Engineer: The target is an HTH araC/xylS-type domain-containing protein from Bacteroidales: MSTKQLYRKIKQYLGITPVEFIRQIRLRKAAQLLEQKKFTVSEVMYMVGFSSPGYFSKCFATQFGCTPRSFLERPEC

The starting nanobody, numbered sequentially: QVQLVESGGGLVQAGGSLRLSCAASGSISSFVSLGWYRQAPGKQREVVATSYSNGFPRYADSVKGRFTISRDNDKNTVDLQMNNLKPEDTADYYCRARERIGLDEYEDYWGQGTQVTVSS

Here is the predicted structure of the unmutated complex.
Amino acid sequence: MSTKQLYRKIKQYLGITPVEFIRQIRLRKAAQLLEQKKFTVSEVMYMVGFSSPGYFSKCFATQFGCTPRSFLERPEC
Amino acid sequence: QVQLVESGGGLVQAGGSLRLSCAASGSISSFVSLGWYRQAPGKQREVVATSYSNGFPRYADSVKGRFTISRDNDKNTVDLQMNNLKPEDTADYYCRARERIGLDEYEDYWGQGTQVTVSS
Repeated sequence: MSTKQLYRKIKQYLGITPVEFIRQIRLRKAAQLLEQKKFTVSEVMYMVGFSSPGYFSKCFATQFGCTPRSFLERPEC
Repeated sequence: QVQLVESGGGLVQAGGSLRLSCAASGSISSFVSLGWYRQAPGKQREVVATSYSNGFPRYADSVKGRFTISRDNDKNTVDLQMNNLKPEDTADYYCRARERIGLDEYEDYWGQGTQVTVSS
């Protein structure tokens, strides 16, 4: 199965693009790392492949309903 | 207007199990998160577990390994399976839903609560 065929199947099955799917996986990993309480928001951002703090925060909040900093600092977030 | 109704509370012996259920009057798939909070007499309300829309679960340290949160989008329920209960788990348990209502704006909806008493 080619890379293009795999990407088309992911989009068809999930209703999102492969880029969106990968971003969701990265953000889920970011939450796992923040929960460890061992890394700063900036460190986690780079560890999961983001380079823009504003973009990272926006994407994270869209998925989790709060910023990465709030998620790290507030268990009720 | 979304309404949340908790059920499944009661009296249980230490070491026992209970399953709490929270039924929503509308679709739960639109909420960014659904969670369980508890309040013991004389104490502040604290978060117990949260289920985010992407399936990621979050737990308070005091309940990790003993409690499991799950959601059923078809039934519009979010459940809390509580195992190995301790007297310290005695509290009123509340369901909370969080909805995004604008740019960086959120609305929280709360249930009326269900009481859990764990006897030693």

Analyst: All structures and binding changes here are computed predictions, not measurements.

Engineer: Take V32Y/F56Q/P57D/R58N. In the binder's CDR2, Phe56 lies against target residues including Phe64 and Phe71, Pro57 grazes target Arg28, and Arg58 salt-bridges target Glu35. CDR1's Val32 touches target Gly65. Is binding likely to strengthen?

Analyst: No, it probably weakens greatly, with no reliable pose. Losing both the aromatic ring and the salt bridge may be responsible.

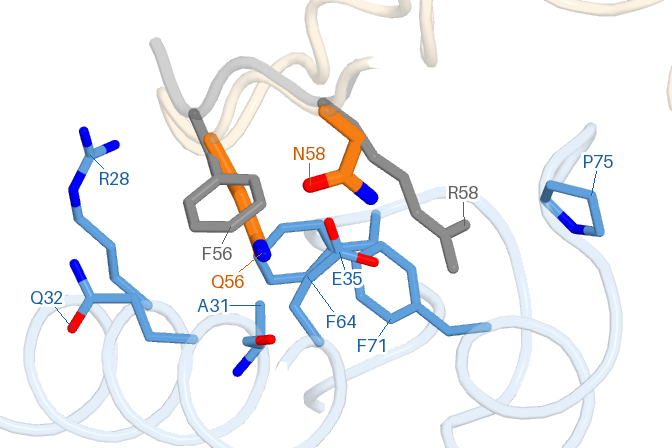
R58N and F56Q on the parent's pose near target Glu35 and Phe64, with old side chains gray, new ones orange and target residues blue. Throughout, dashed lines are the polar contacts of just the one model drawn; the discussion ignores those that don't recur across predictions.

Engineer: Evaluate V32M/N54D/R58G. The binder's Asn54 contacts target Arg28, Gln63 and Phe64, while Arg58 also hydrogen-bonds to the backbone of target Phe71 and Arg74.

Analyst: Predicted affinity drops sharply, and placement is uncertain. Glycine has no side chain to make arginine's bonds, a plausible cause.

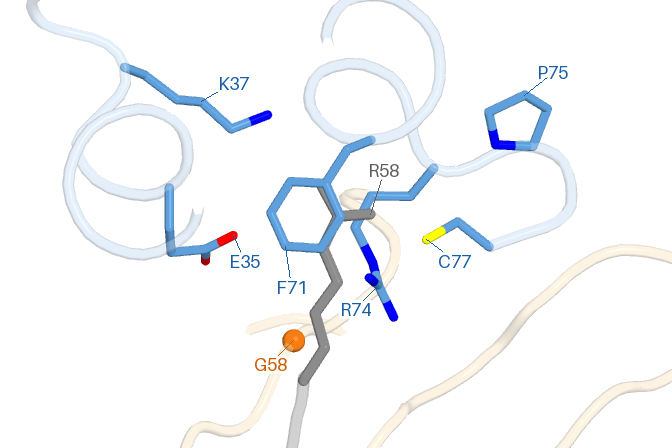
R58G near target Glu35, Phe71 and Arg74.

Engineer: In CDR3, Arg100 grazes target Thr62 and Asp104 has no stable contact. Is binding impaired by R100Q/D104G?

Analyst: Yes, in the prediction. Gln100 reaches target Tyr7 and the binder's Asn54 rearranges its hydrogen bonds, but Phe56 leaves target Phe64. Glycine may loosen the loop.

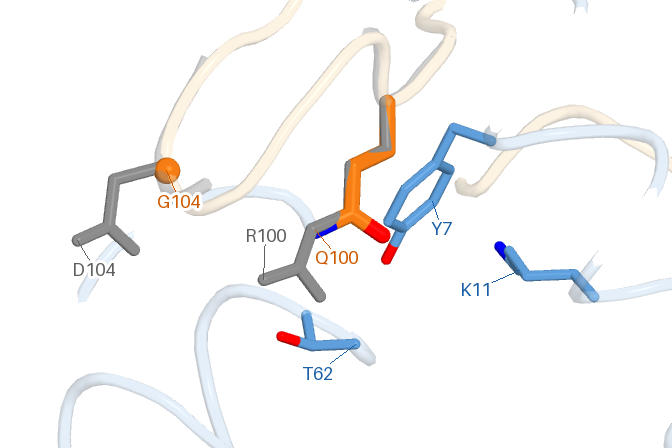
R100Q and D104G near target Tyr7 and Thr62, with the parent laid onto the new pose.

Engineer: Does P57L/R100Q/L103A/Y106F bind less well than the parent? Of these binder residues, only CDR3's Tyr106 makes firm contact, with target Gly65.

Analyst: No, it is predicted to bind better and becomes the parent. Phe106 covers target Ala61 and Gly65, and the binder's Arg98 gains a hydrogen bond to that glycine's backbone. Dropping the hydroxyl may suit this small nonpolar patch, though no substitution is isolated.

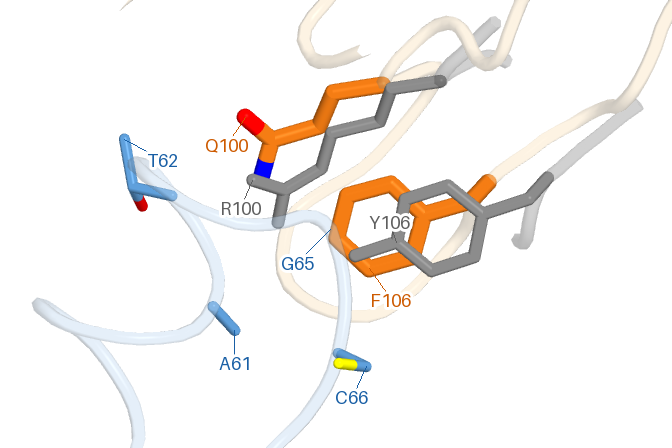
Y106F and R100Q near target Ala61, Thr62 and Gly65.

Engineer: Would S53N/R58F be worth keeping? The binder's Ser53 brushes target Gln63, and Arg58 pairs with target Glu35.

Analyst: No, predicted binding declines. Phe58 touches target Glu35 and Arg74 but cannot form a salt bridge. Framework Val47 also loses target Pro75 and Glu76, suggesting a loosened hold on the target's tail.

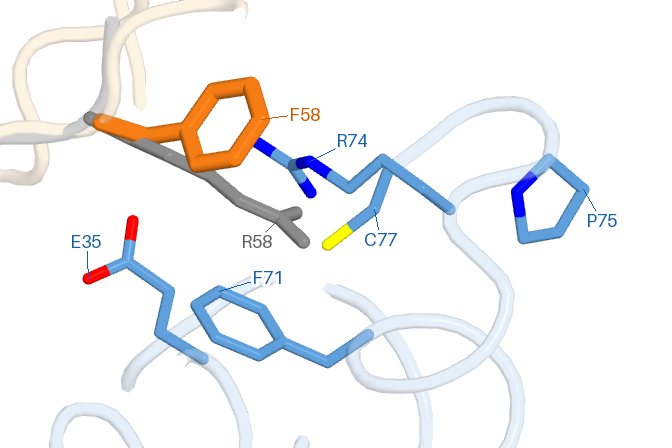
R58F near target Glu35, Arg74 and Pro75.

Engineer: The binder's Tyr52 contacts target Phe64, Phe71 and Cys77, Val32 now spans target Gln63 to Gly65, and Arg98 bonds to target Gly65. Is V32T/Y52W/R98L likely to help?

Analyst: No, binding probably weakens greatly, and no dependable pose emerges. Tryptophan may be too bulky, and leucine's side chain cannot hydrogen-bond.

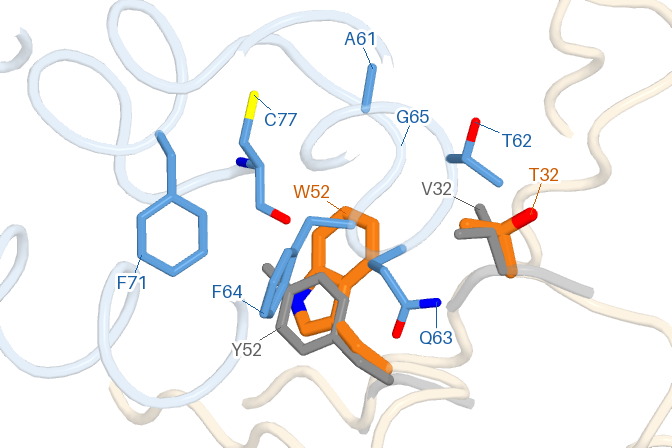
Y52W and V32T on the parent's pose near target Phe64, Gly65 and Phe71.

Engineer: Evaluate Y52D/N54R/F106N. The binder's Tyr52 and Phe106 cover nonpolar target surface, and Asn54 bonds to target Arg28 and Gln63.

Analyst: Predicted affinity falls steeply, without a trustworthy pose. Two rings give way to small polar groups, and Arg54 might repel target Arg28.

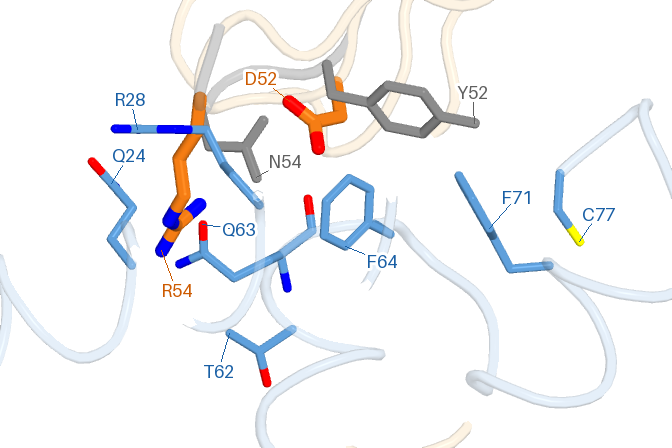
N54R and Y52D on the parent's pose near target Arg28, Phe64 and Phe71.

Engineer: Is binding impaired by V32P/F56L/R58K? The binder's Phe56 touches target Ala31, Gln32, Glu35, Phe64 and Phe71, with Val32 and Arg58 engaged as before.

Analyst: Yes, severely, as modelled. Leu56 keeps only target Phe64, Lys58 only touches target Glu35, and Pro32 loses target Gln63. The smaller side chains seem unable to span the site.

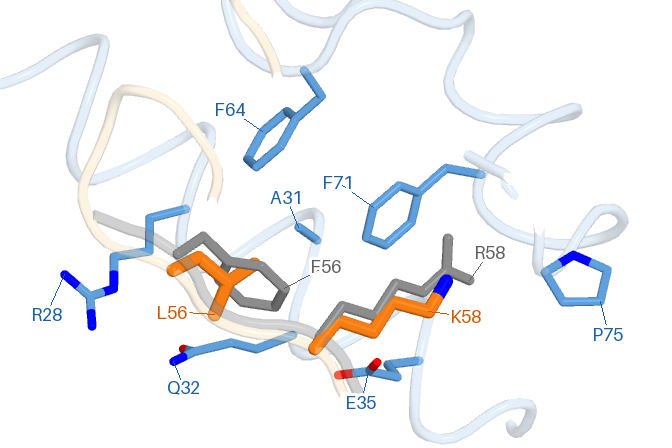
R58K and F56L near target Glu35, Phe64 and Phe71.

Engineer: Does V32L/Y52W/F56I/F106Y bind less well? The binder's Val32 and Phe106 meet target Gly65, while Tyr52 and Phe56 share target Phe64 and Phe71.

Analyst: Yes, far less well in the prediction, with no settled pose. Everything stays largely hydrophobic, so shape probably matters too.

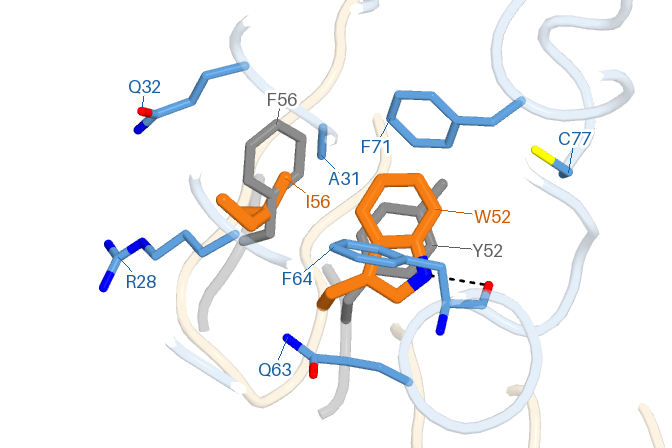
F56I and Y52W on the parent's pose near target Phe64 and Phe71.

Engineer: Would S30R/F56Y be worth keeping? CDR1's Ser30 has no stable contact, and the binder's Phe56 borders target Ala31 and Glu35.

Analyst: Yes, predicted binding improves, giving a new parent. Tyr56 keeps the ring's contacts and adds hydrogen bonds to target Glu35 and the target's Ala31 backbone. That seems the likelier source, since Arg30 sits near the like-charged target Arg8.

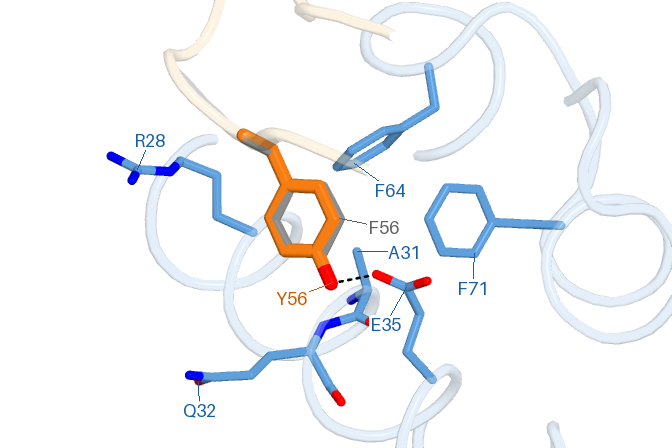
F56Y near target Ala31, Glu35 and Phe64, with the parent laid onto the new pose.

Engineer: Is L34M/S53N/E105R likely to strengthen binding? These positions, one per CDR, make no lasting target contact.

Analyst: Yes, likely, and it becomes the parent. The new residues make no lasting contact either, and Tyr56 loses target Phe71, so contacts don't explain the gain.

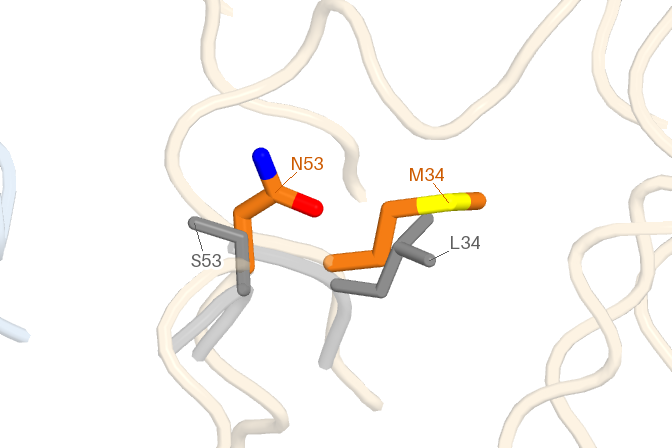
S53N and L34M, with no target residue close enough to draw.

Engineer: Evaluate V32S/R58W. The binder's Val32 rests on target Gln63 to Gly65, and Arg58 links target Glu35 to the tail.

Analyst: Predicted affinity decreases greatly. Ser32 only skims its patch. Trp58 hydrogen-bonds to target Glu35 but lacks arginine's charge and backbone bonds, and Tyr56 loses its own backbone bonds. Both sites probably suffer.

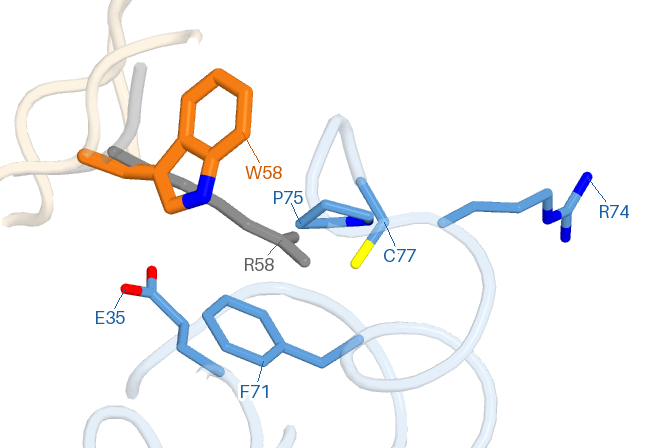
R58W near target Glu35 and Pro75.

Engineer: Is binding impaired by Y52W/N54Q/R58I? The binder's Tyr52 and Arg58 bond to the target's tail backbone, and Asn54 to target Arg28 and Gln63.

Analyst: Yes, heavily in the model, and the pose shifts. Trp52 moves to target Gln63 and Phe64, Gln54 grazes target Gln24, and Ile58 loses contact. Framework Tyr37 also loses its bond to target Glu76, so the tail appears to lose its anchors.

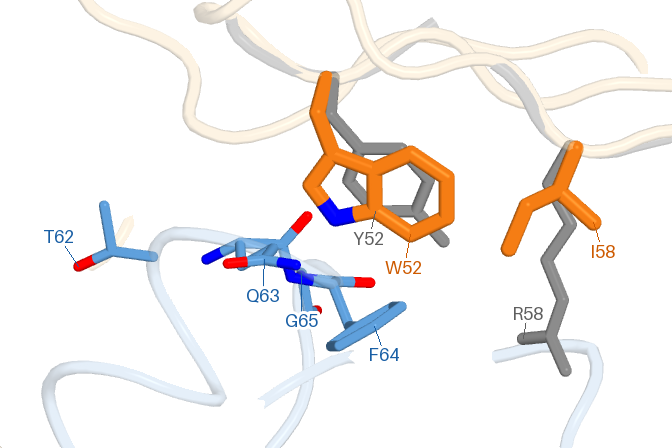
Y52W and R58I near target Gln63 and Phe64, with the parent laid onto the new pose.

Engineer: Does V32S/G55R/L57T/R98N bind less well? The binder's Val32 and Arg98 hold target Gly65, while Gly55 and Leu57 brush target Arg28 and Glu35, respectively.

Analyst: Yes, predicted binding is much weaker. Arg55 and Thr57 make no stable contact, while Ser32 and Asn98 seem too short to hold the Gly65 patch.

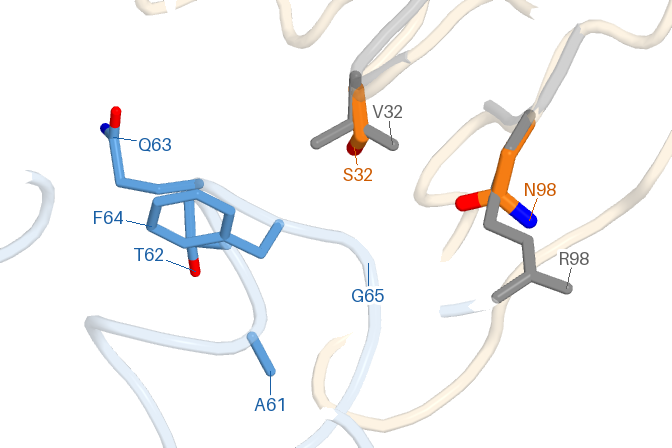
V32S and R98N near target Gln63, Phe64 and Gly65.

Engineer: Would V32P/R58Y be worth keeping? The binder's Val32 covers target Gln63 to Gly65, and Arg58 holds target Glu35 and the tail.

Analyst: No, modelled binding declines. Pro32 retains only target Gly65. Tyr58 touches target Glu35 and Arg74, but packing apparently cannot replace arginine's polar bonds.

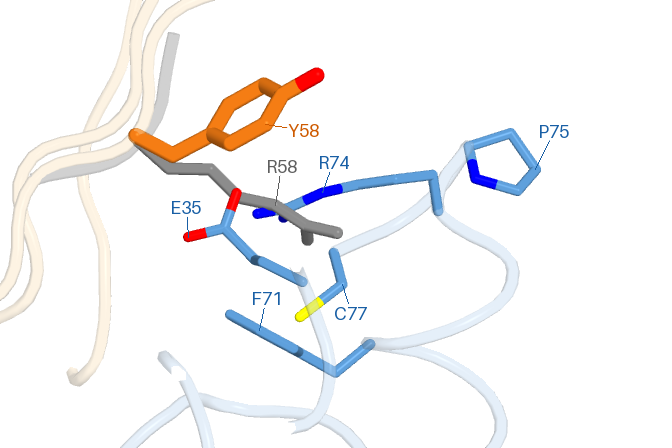
R58Y near target Glu35 and Arg74.

Engineer: Is N54V/R58F likely to strengthen binding? The binder's Asn54 bonds to target Gln63 and Arg28, and Arg58 to target Glu35.

Analyst: No, it probably weakens it. Val54 keeps the backbone bond to target Arg28 but loses the Gln63 bond, Phe58 forfeits the salt bridge, and Val32 leaves its patch. Each loss could contribute.

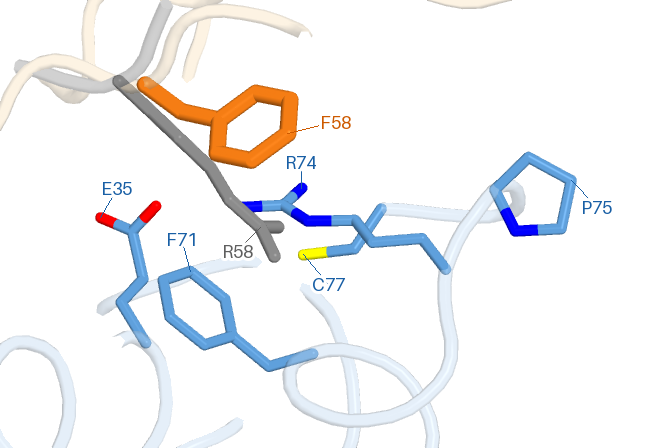
R58F near target Glu35, Phe71 and Arg74.

Engineer: Evaluate R58K/R96K/Q100I/F106I. Besides Arg58's network, the binder's Arg96 grazes target Glu76, Gln100 grazes target Thr62, and Phe106 covers target Ala61 and Gly65.

Analyst: Predicted affinity decreases. Ile100 gains packing on target Thr62, but Ile106 only skims target Gly65 and Lys96 has no contact. Lys58 keeps the bond to target Phe71 without the salt bridge, suggesting charge alone cannot replace arginine's forked tip.

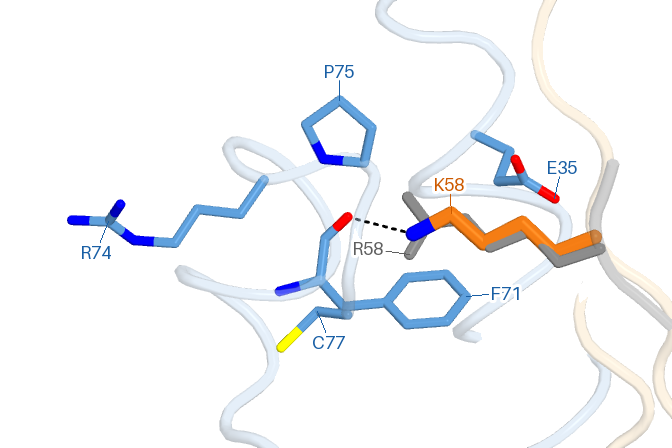
R58K near target Glu35, Phe71 and Cys77.

Engineer: Is binding impaired by Y52Q/Y56Q/R96K? Both binder tyrosines touch target Phe64 and make hydrogen bonds, while Arg96 is peripheral.

Analyst: Yes, the predicted loss is large, with no credible pose. Glutamine can hydrogen-bond but probably cannot replace the rings' packing.

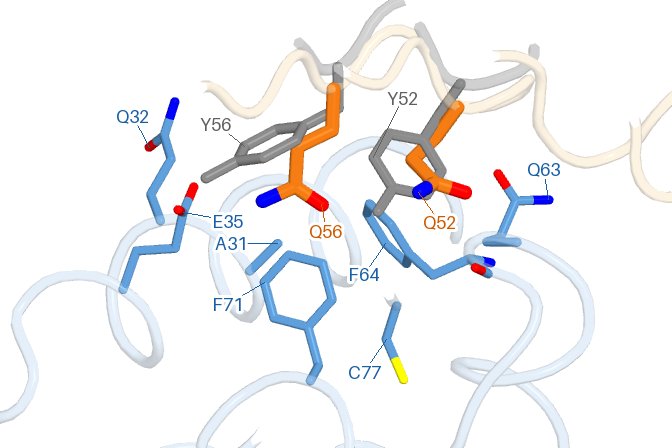
Y56Q and Y52Q on the parent's pose near target Glu35, Phe64 and Phe71.

Engineer: Does Y52S/N54K/Y56W/R98G bind less well? These binder residues hydrogen-bond to target Cys77, Gln63, Glu35 and Gly65, respectively.

Analyst: Yes, far less well by prediction, and placement is unresolved. Serine and glycine likely leave gaps, while tryptophan lacks tyrosine's hydroxyl.

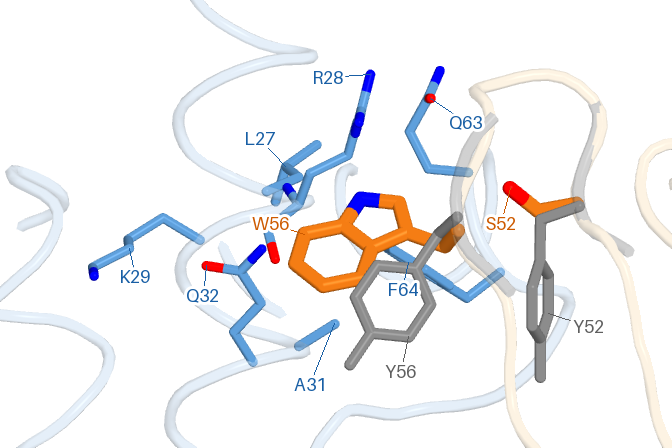
Y56W and Y52S on the parent's pose near target Arg28, Ala31 and Phe64.

Engineer: Which design comes out best?

Analyst: The one combining P57L/R100Q/L103A/Y106F, S30R/F56Y and L34M/S53N/E105R, predicted to bind far better than the start, with a confident interface: QVQLVESGGGLVQAGGSLRLSCAASGSISRFVSMGWYRQAPGKQREVVATSYNNGYLRYADSVKGRFTISRDNDKNTVDLQMNNLKPEDTADYYCRAREQIGADRFEDYWGQGTQVTVSS

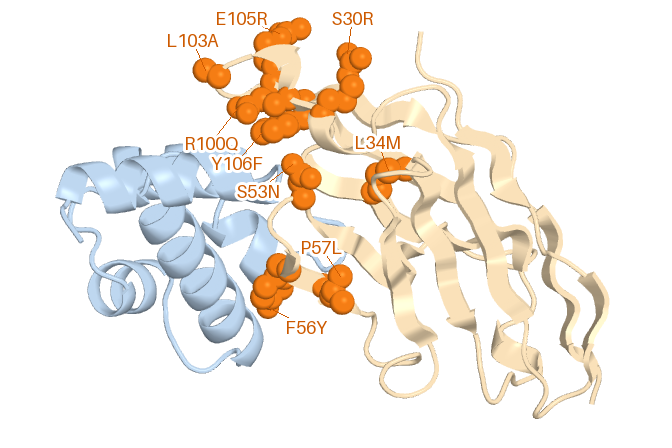
The final complex, with the target pale blue, the binder pale orange and changed side chains as orange spheres.

Engineer: What does this target want from a binder?

Analyst: The predictions favor a CDR2 with Tyr52 against target Phe64, Phe71 and Cys77, and Tyr56 combining ring packing with hydrogen bonds around target Ala31 and Glu35. Arg58 ties target Glu35 to the tail's backbone, and compact Asn54 bonds to target Arg28 and Gln63.

Around target Gly65, they favor nonpolar Val32 and Phe106, plus Arg98 as a long hydrogen-bond donor. Framework Tyr37 and Val47 support target Glu76 and Pro75.

Avoid replacing Arg58, even with lysine, changing Tyr52 or Val32, removing the ring at 56, or shortening Arg98. Every variant doing so is predicted to bind worse, although substitutions always came in groups, so each position's role remains an inference.